# Reading mutations in a minibinder against an inhibitor I9 domain

The target, an inhibitor I9 domain-containing protein from Russulaceae: MSATGSTIPLHHSYIVVFKKSASDEVINDQAEKVNLNGGTVERKFSSTLLRGFSAEIPNTYLMTLQQSLTQDDSQIDYIEPDSTVTTQMT

The starting binder, 93 residues long: SPPSWPEKLIDVIEKLKKGMSAEEFDRELERLLKEAPVRTTKMKLLFLRFFNVIPKEVPLSDEEKKILDKYYREFMRRYPISEEDIEEELKNQ

The site spans target strand residues, including R43, F45, S47, L50, Y78 and E80, and the loop residues T48 and L49. The binder meets it mainly with helices 1 and 3.

All structures here are predicted, and the outcomes are computed from them rather than measured. Each candidate mutates the baseline, the best design so far. Residues belong to the binder unless marked as the target's.

## Candidate 1

Q: Is P3L + K42N + D62P + E88R expected to increase affinity for the target?

A: Yes, an increase is expected, and this becomes the baseline. In helix 3, K42 forms a salt bridge with target D77 and packs against target Y78. N42 gives up the bridge, keeps the packing and hydrogen-bonds to target E80, a plausible partner for its amide. Loop residue 3 only grazes the target, while positions 62 and 88 make no lasting contact. Elsewhere, P6 gains packing on target F45 and L50, and D11 loses its salt bridge to target R43. No single mutation can take the credit.

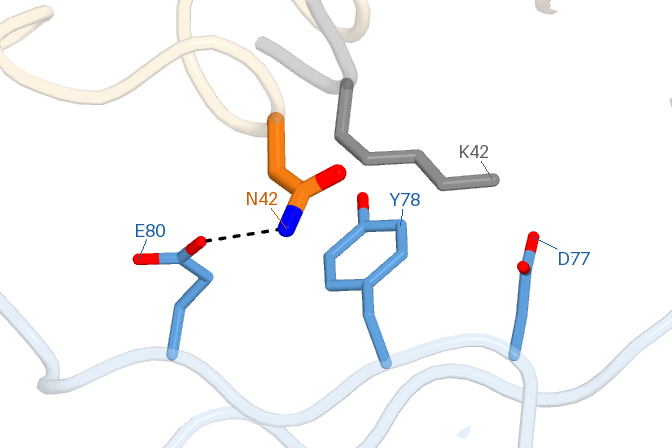
K42N beside target D77, Y78 and E80, with the old side chain gray, the new one orange and target residues blue. These views use one predicted model apiece and draw its polar contacts as dashes; a bond that most other predictions lack is treated as absent in the text.

## Candidate 2

Q: Say whether L9Q + T40S raises predicted binding.

A: It does, and both mutations carry forward. In helix 1, Q9 rests against target L49 as leucine did. Loop residue S40 keeps threonine's hydrogen bond to target E80 but loses its packing there. The hydroxyl thus seems to matter more than the methyl group, though these contacts do not explain the gain.

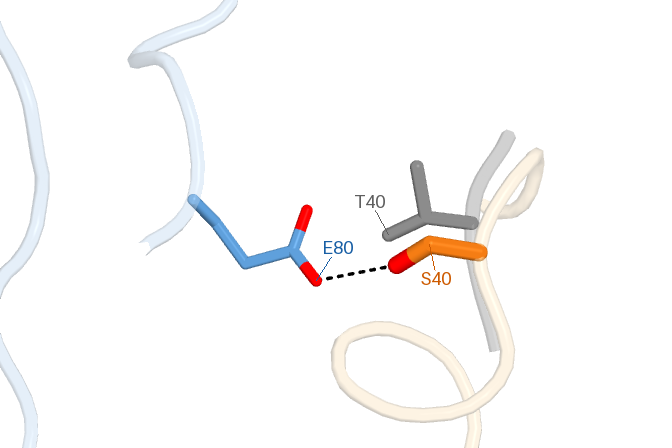
T40S beside target E80.

## Candidate 3

Q: Is Q9F + N42R predicted to be harmful or helpful?

A: Very harmful, apparently, and the baseline stands. Q9 touches target L49, while N42 packs against target Y78 and hydrogen-bonds to target E80. Both replacements are larger and might crowd these partners, but the complex cannot be modelled reliably, so the cause stays open.

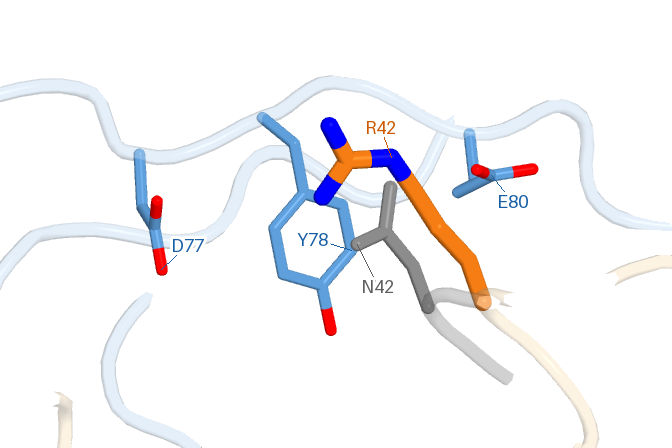
N42R with target D77, Y78 and E80.

## Candidate 4

Q: Would dropping P2L + P6R + I10T + M43F from the panel mean missing a better binder?

A: No, drop it; predicted binding declines sharply. P2 has no lasting contact, but P6 and I10 in helix 1 cover a largely nonpolar patch around target F45, and M43 in helix 3 lies against target Y78 and E80. Arginine and threonine may suit that patch poorly, although no dependable pose emerges to support this.

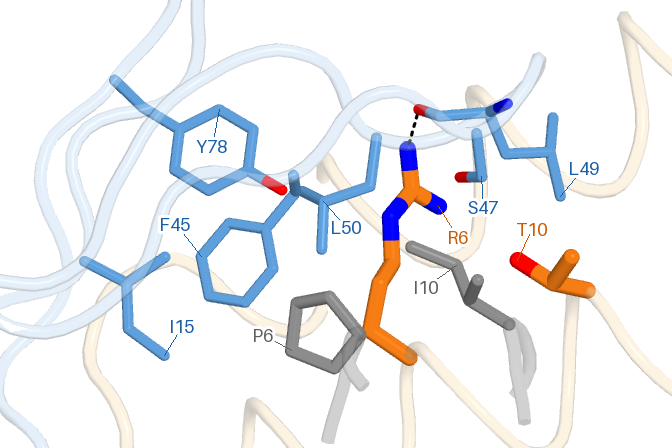
P6R and I10T near target I15, F45, S47, L49 and L50.

## Candidate 5

Q: Does the P6V variant represent an improvement in predicted binding?

A: No; it is about level, so P6 stays. Proline packs against target I15, F45 and L50, whereas valine merely brushes I15 and L50. The binder's first three residues pick up contacts with target D82 and I15, perhaps offsetting that loss. Another small nonpolar side chain seems tolerable here.

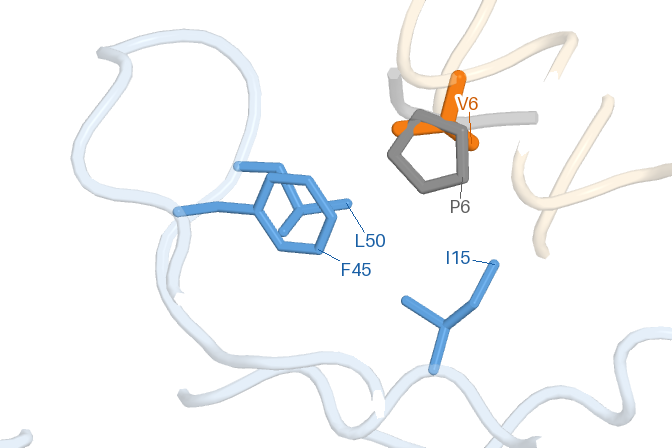
P6V with target I15, F45 and L50.

## Candidate 6

Q: Does P2F + I10L + S40T + R49K leave predicted affinity intact?

A: No, it drops steeply, and the candidate is set aside without a credible pose. I10 packs against target F45, S47 and L49, and R49 in helix 3 hydrogen-bonds to the backbone of target L49. Leucine branches differently and lysine offers fewer hydrogen-bonding options, so either could disturb the fit. Threonine at 40 was accommodated earlier, while P2F adds bulk where there was no lasting contact. Their separate effects are unknown.

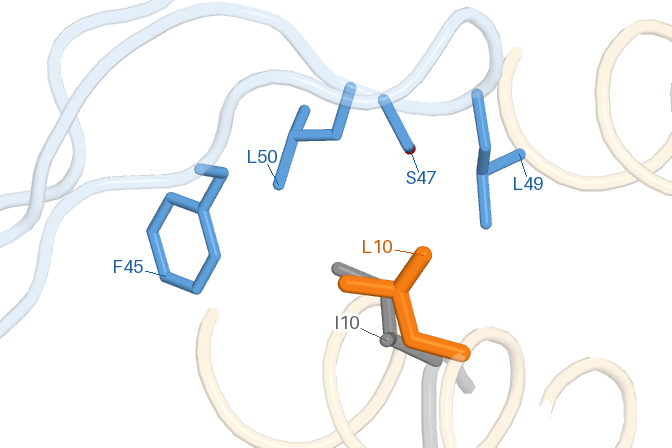
I10L beside target F45, S47, L49 and L50.

## Candidate 7

Q: Is P6Q + M43I + L46Q + E57W expected to increase affinity?

A: No; a large decrease is expected, and the baseline holds. The glutamines put polar groups where P6 and helix 3's L46 meet target L50 and its nonpolar neighbours. M43I reshapes a side chain lying on target Y78, and E57W removes the carboxylate that hydrogen-bonds to target T48. Any of these could contribute, as the placement is too uncertain to read.

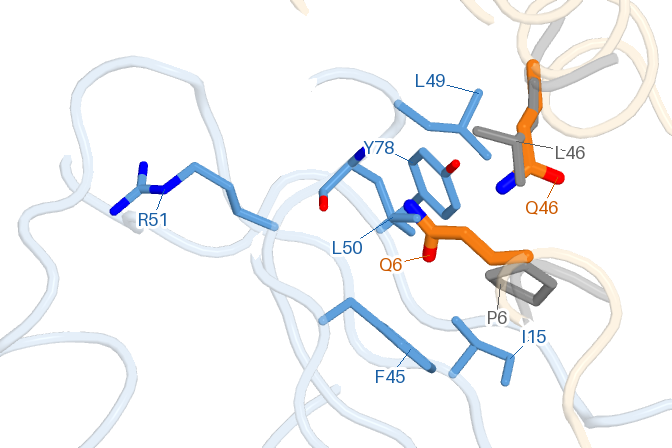
P6Q and L46Q, laid onto the earlier design's pose, near target I15, F45, L49 and L50.

## Candidate 8

Q: Say whether E57D raises predicted binding.

A: It does, giving a new baseline. This helix 3 residue keeps its hydrogen bond to target T48 with a side chain one carbon shorter, while losing its packing there. Elsewhere, S1 and P2 gain hydrogen bonds to target R43. The shorter link may let the binder settle differently, but the local contacts alone do not account for the gain.

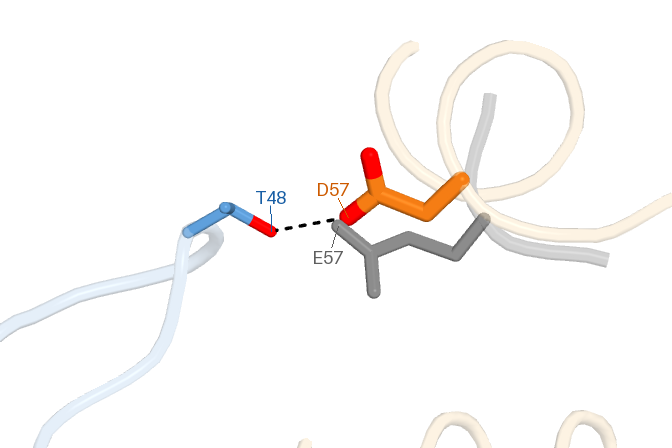
E57D beside target T48.

## Candidate 9

Q: Is S4R predicted to be harmful or helpful?

A: Strongly harmful, apparently, so serine stays. S4 sits in the N-terminal loop against target I15. A long, charged arginine may not fit beside that nonpolar residue, though the model finds no convincing arrangement to confirm it.

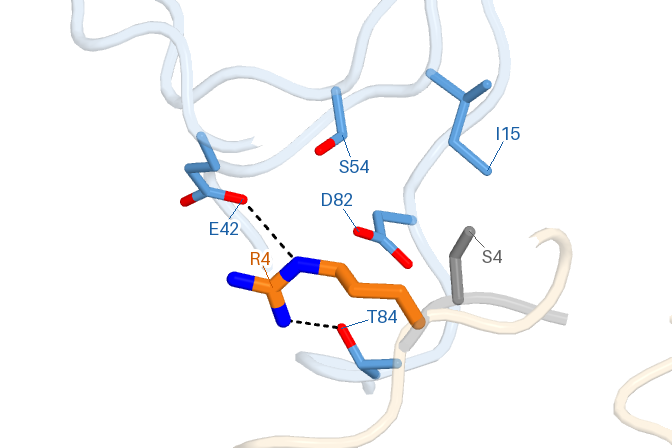
S4R with target I15, E42, S54, D82 and T84.

## Candidate 10

Q: Would leaving E7R out of the panel mean missing a better binder?

A: No, leave it out; predicted binding falls a long way. E7 in helix 1 forms a salt bridge with target R43 and packs against target F45. R7 loses both and brings its positive charge close to target R43. The hydrogen bonds from S1 and P2 to that arginine also disappear. Charge repulsion is the likely cause.

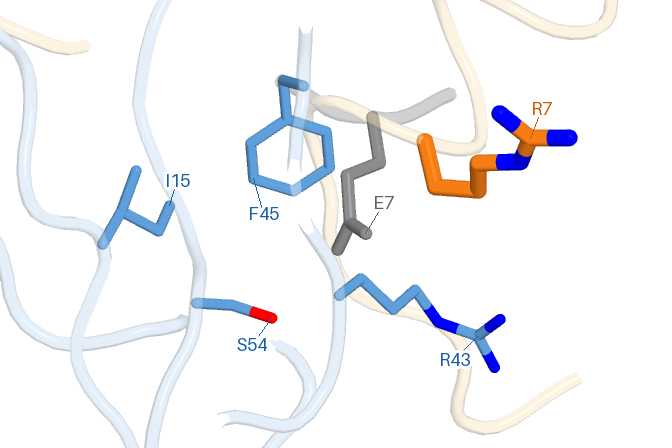
E7R near target I15, R43, F45 and S54.

## Candidate 11

Q: Does I13Y + N42D represent an improvement in predicted binding?

A: No, a major regression, and neither mutation is kept. I13 in helix 1 touches target L49, where tyrosine needs more room. N42D replaces an amide that hydrogen-bonds to target E80 with an acid that could repel it. Without a trustworthy pose, both remain suspects.

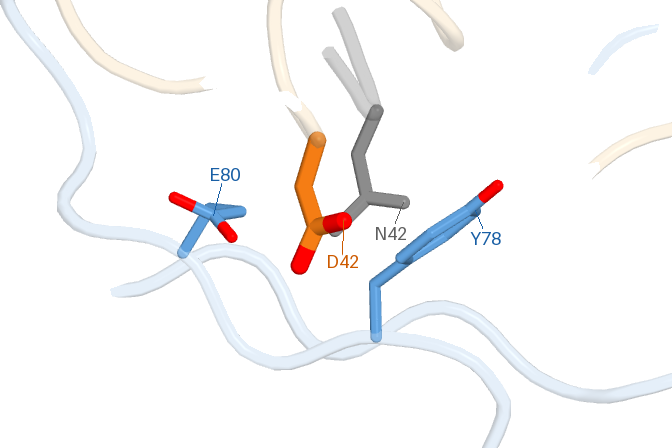
N42D beside target Y78 and E80.

## Candidate 12

Q: Does L3G + N42Q + M43A + L46F leave predicted affinity intact?

A: No, it drops heavily, and the baseline is unchanged. Glycine and alanine remove side chains that pack against target R43 and Y78, respectively. Glutamine lengthens the amide facing target E80, and phenylalanine adds bulk against target L49 and L50. Gaps and crowding are both plausible, but the modelled complex is too uncertain to distinguish them.

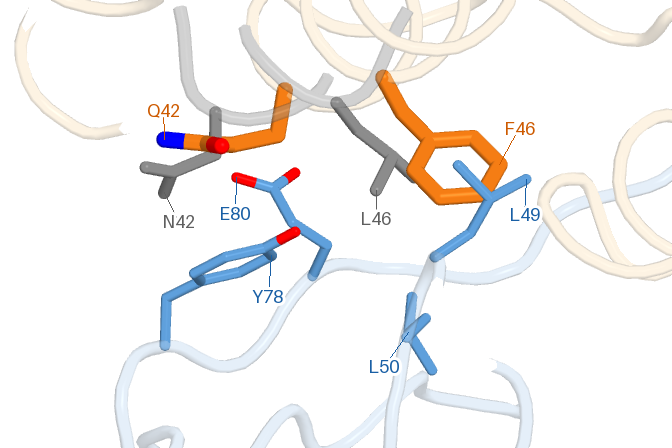
L46F and N42Q with target L49, L50, Y78 and E80.

## Candidate 13

Q: Is N42Y expected to increase affinity?

A: No; a large decrease is expected, so N42 remains. This mutation alone is enough to leave the binder without a reliable placement. A rigid aromatic ring probably cannot reproduce asparagine's compact fit against target Y78 and its hydrogen bond to target E80.

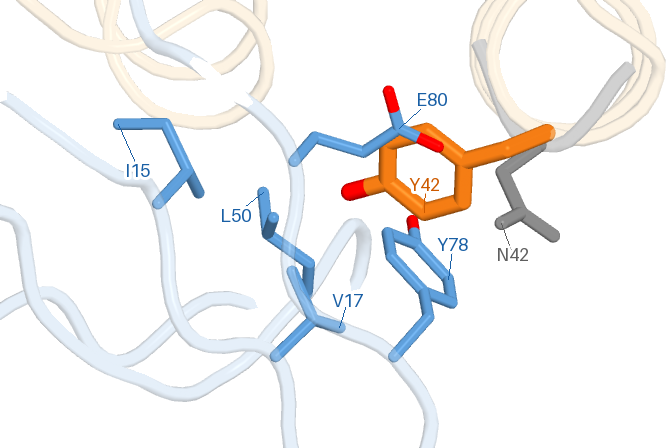
N42Y, laid onto the earlier design's pose, near target L50, Y78 and E80.

## Candidate 14

Q: Say whether L46W raises predicted binding.

A: It doesn't; it lowers it greatly, and leucine is retained. L46 nestles against target L49 and L50. Tryptophan is also hydrophobic but far larger, and no credible complex results. Together with the glutamine and phenylalanine candidates, which carried other mutations, this suggests a need for both aliphatic character and modest size.

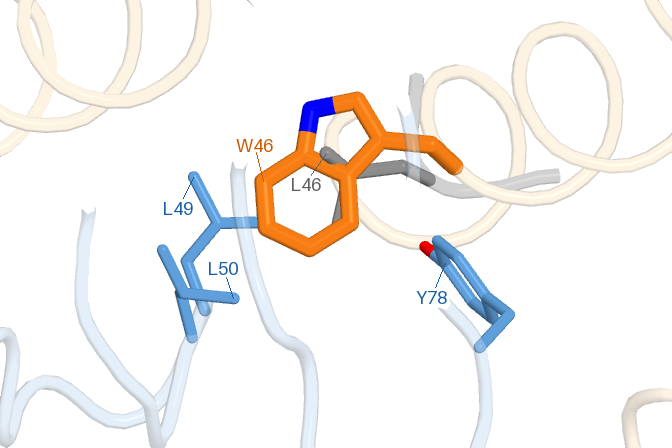
L46W beside target L49, L50 and Y78.

## Candidate 15

Q: Is I13Y alone predicted to be harmful or helpful?

A: Very harmful, apparently, and it is discarded. Tyrosine still touches target L49, as V53 now does, but Q9 loses that contact, and L3 and S4 lose their packing on target R43 and I15. The larger ring may shift helix 1 and the loop before it. Since I13Y suffices for a large loss, candidate 11 cannot establish what N42D does.

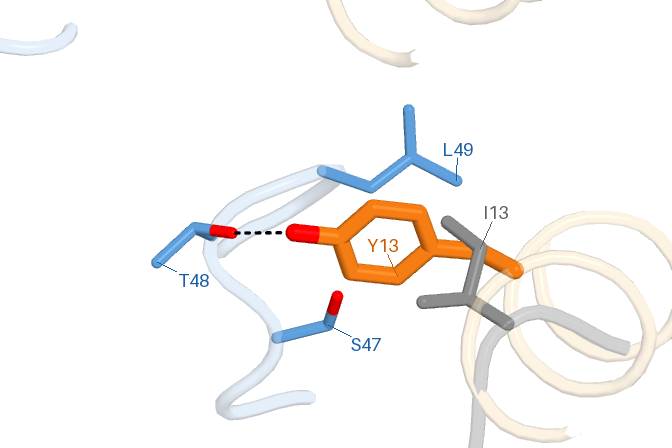
I13Y with target S47, T48 and L49.

## Candidate 16

Q: Would dropping N42R + F50L from the panel mean missing a better binder?

A: No, drop it; predicted binding declines substantially. In helix 3, leucine at 50 preserves phenylalanine's contact with target L49. R42 still packs against target Y78 but loses target E80, despite their opposite charges. S1 also loses a hydrogen bond to target R43, and E7 approaches the like-charged target D82. Losing the E80 bond may matter, but F50L could share the blame.

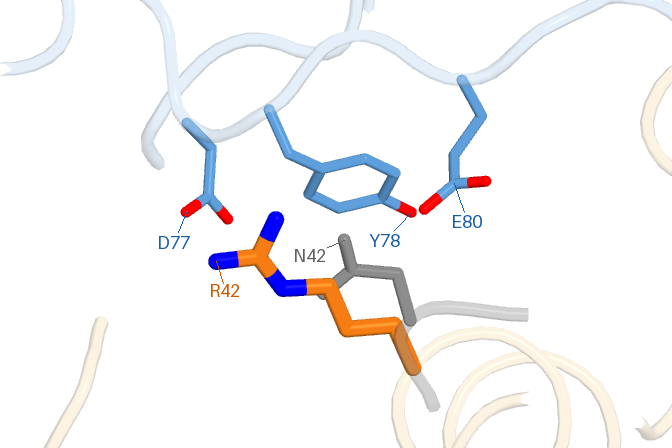
N42R near target D77, Y78 and E80.

## The resulting design

Candidate 8 is the best overall, carrying P3L + L9Q + T40S + K42N + E57D + D62P + E88R. Its interface is modelled with confidence, and it is predicted to bind far better than the start.

Its sequence: SPLSWPEKQIDVIEKLKKGMSAEEFDRELERLLKEAPVRSTNMKLLFLRFFNVIPKDVPLSPEEKKILDKYYREFMRRYPISEEDIERELKNQ

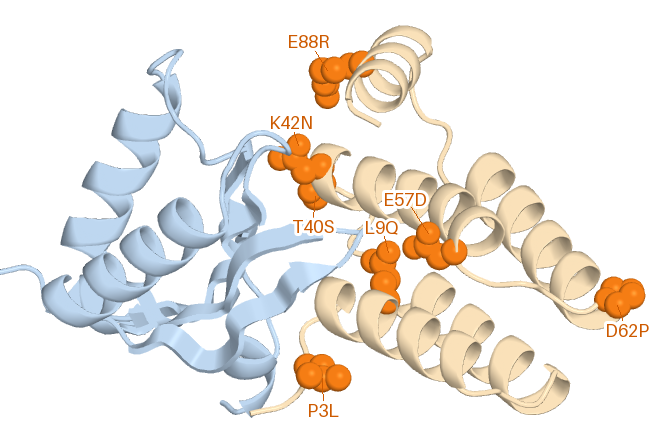
The final complex, with the target pale blue, the binder pale orange and side chains that differ from the start as orange spheres.

## What this target wants

The predictions favor closely fitting nonpolar side chains over target F45, L49 and L50, supplied by I10, I13, L46 and F50. Position 6 accepts proline or valine, and position 9 accommodates glutamine.

Around that patch, they favor an acid at 7 facing target R43, a short acid at 57 for target T48, and a small residue at 4 beside target I15. The best model also has S40 and N42 hydrogen-bonding to target E80, M43 against target Y78, and R49 bonding to the backbone of target L49, although their individual contributions are less certain.

The clearest things to avoid, each predicted to be costly on its own, are arginine at 4 or 7, tyrosine at 13 or 42, and tryptophan at 46.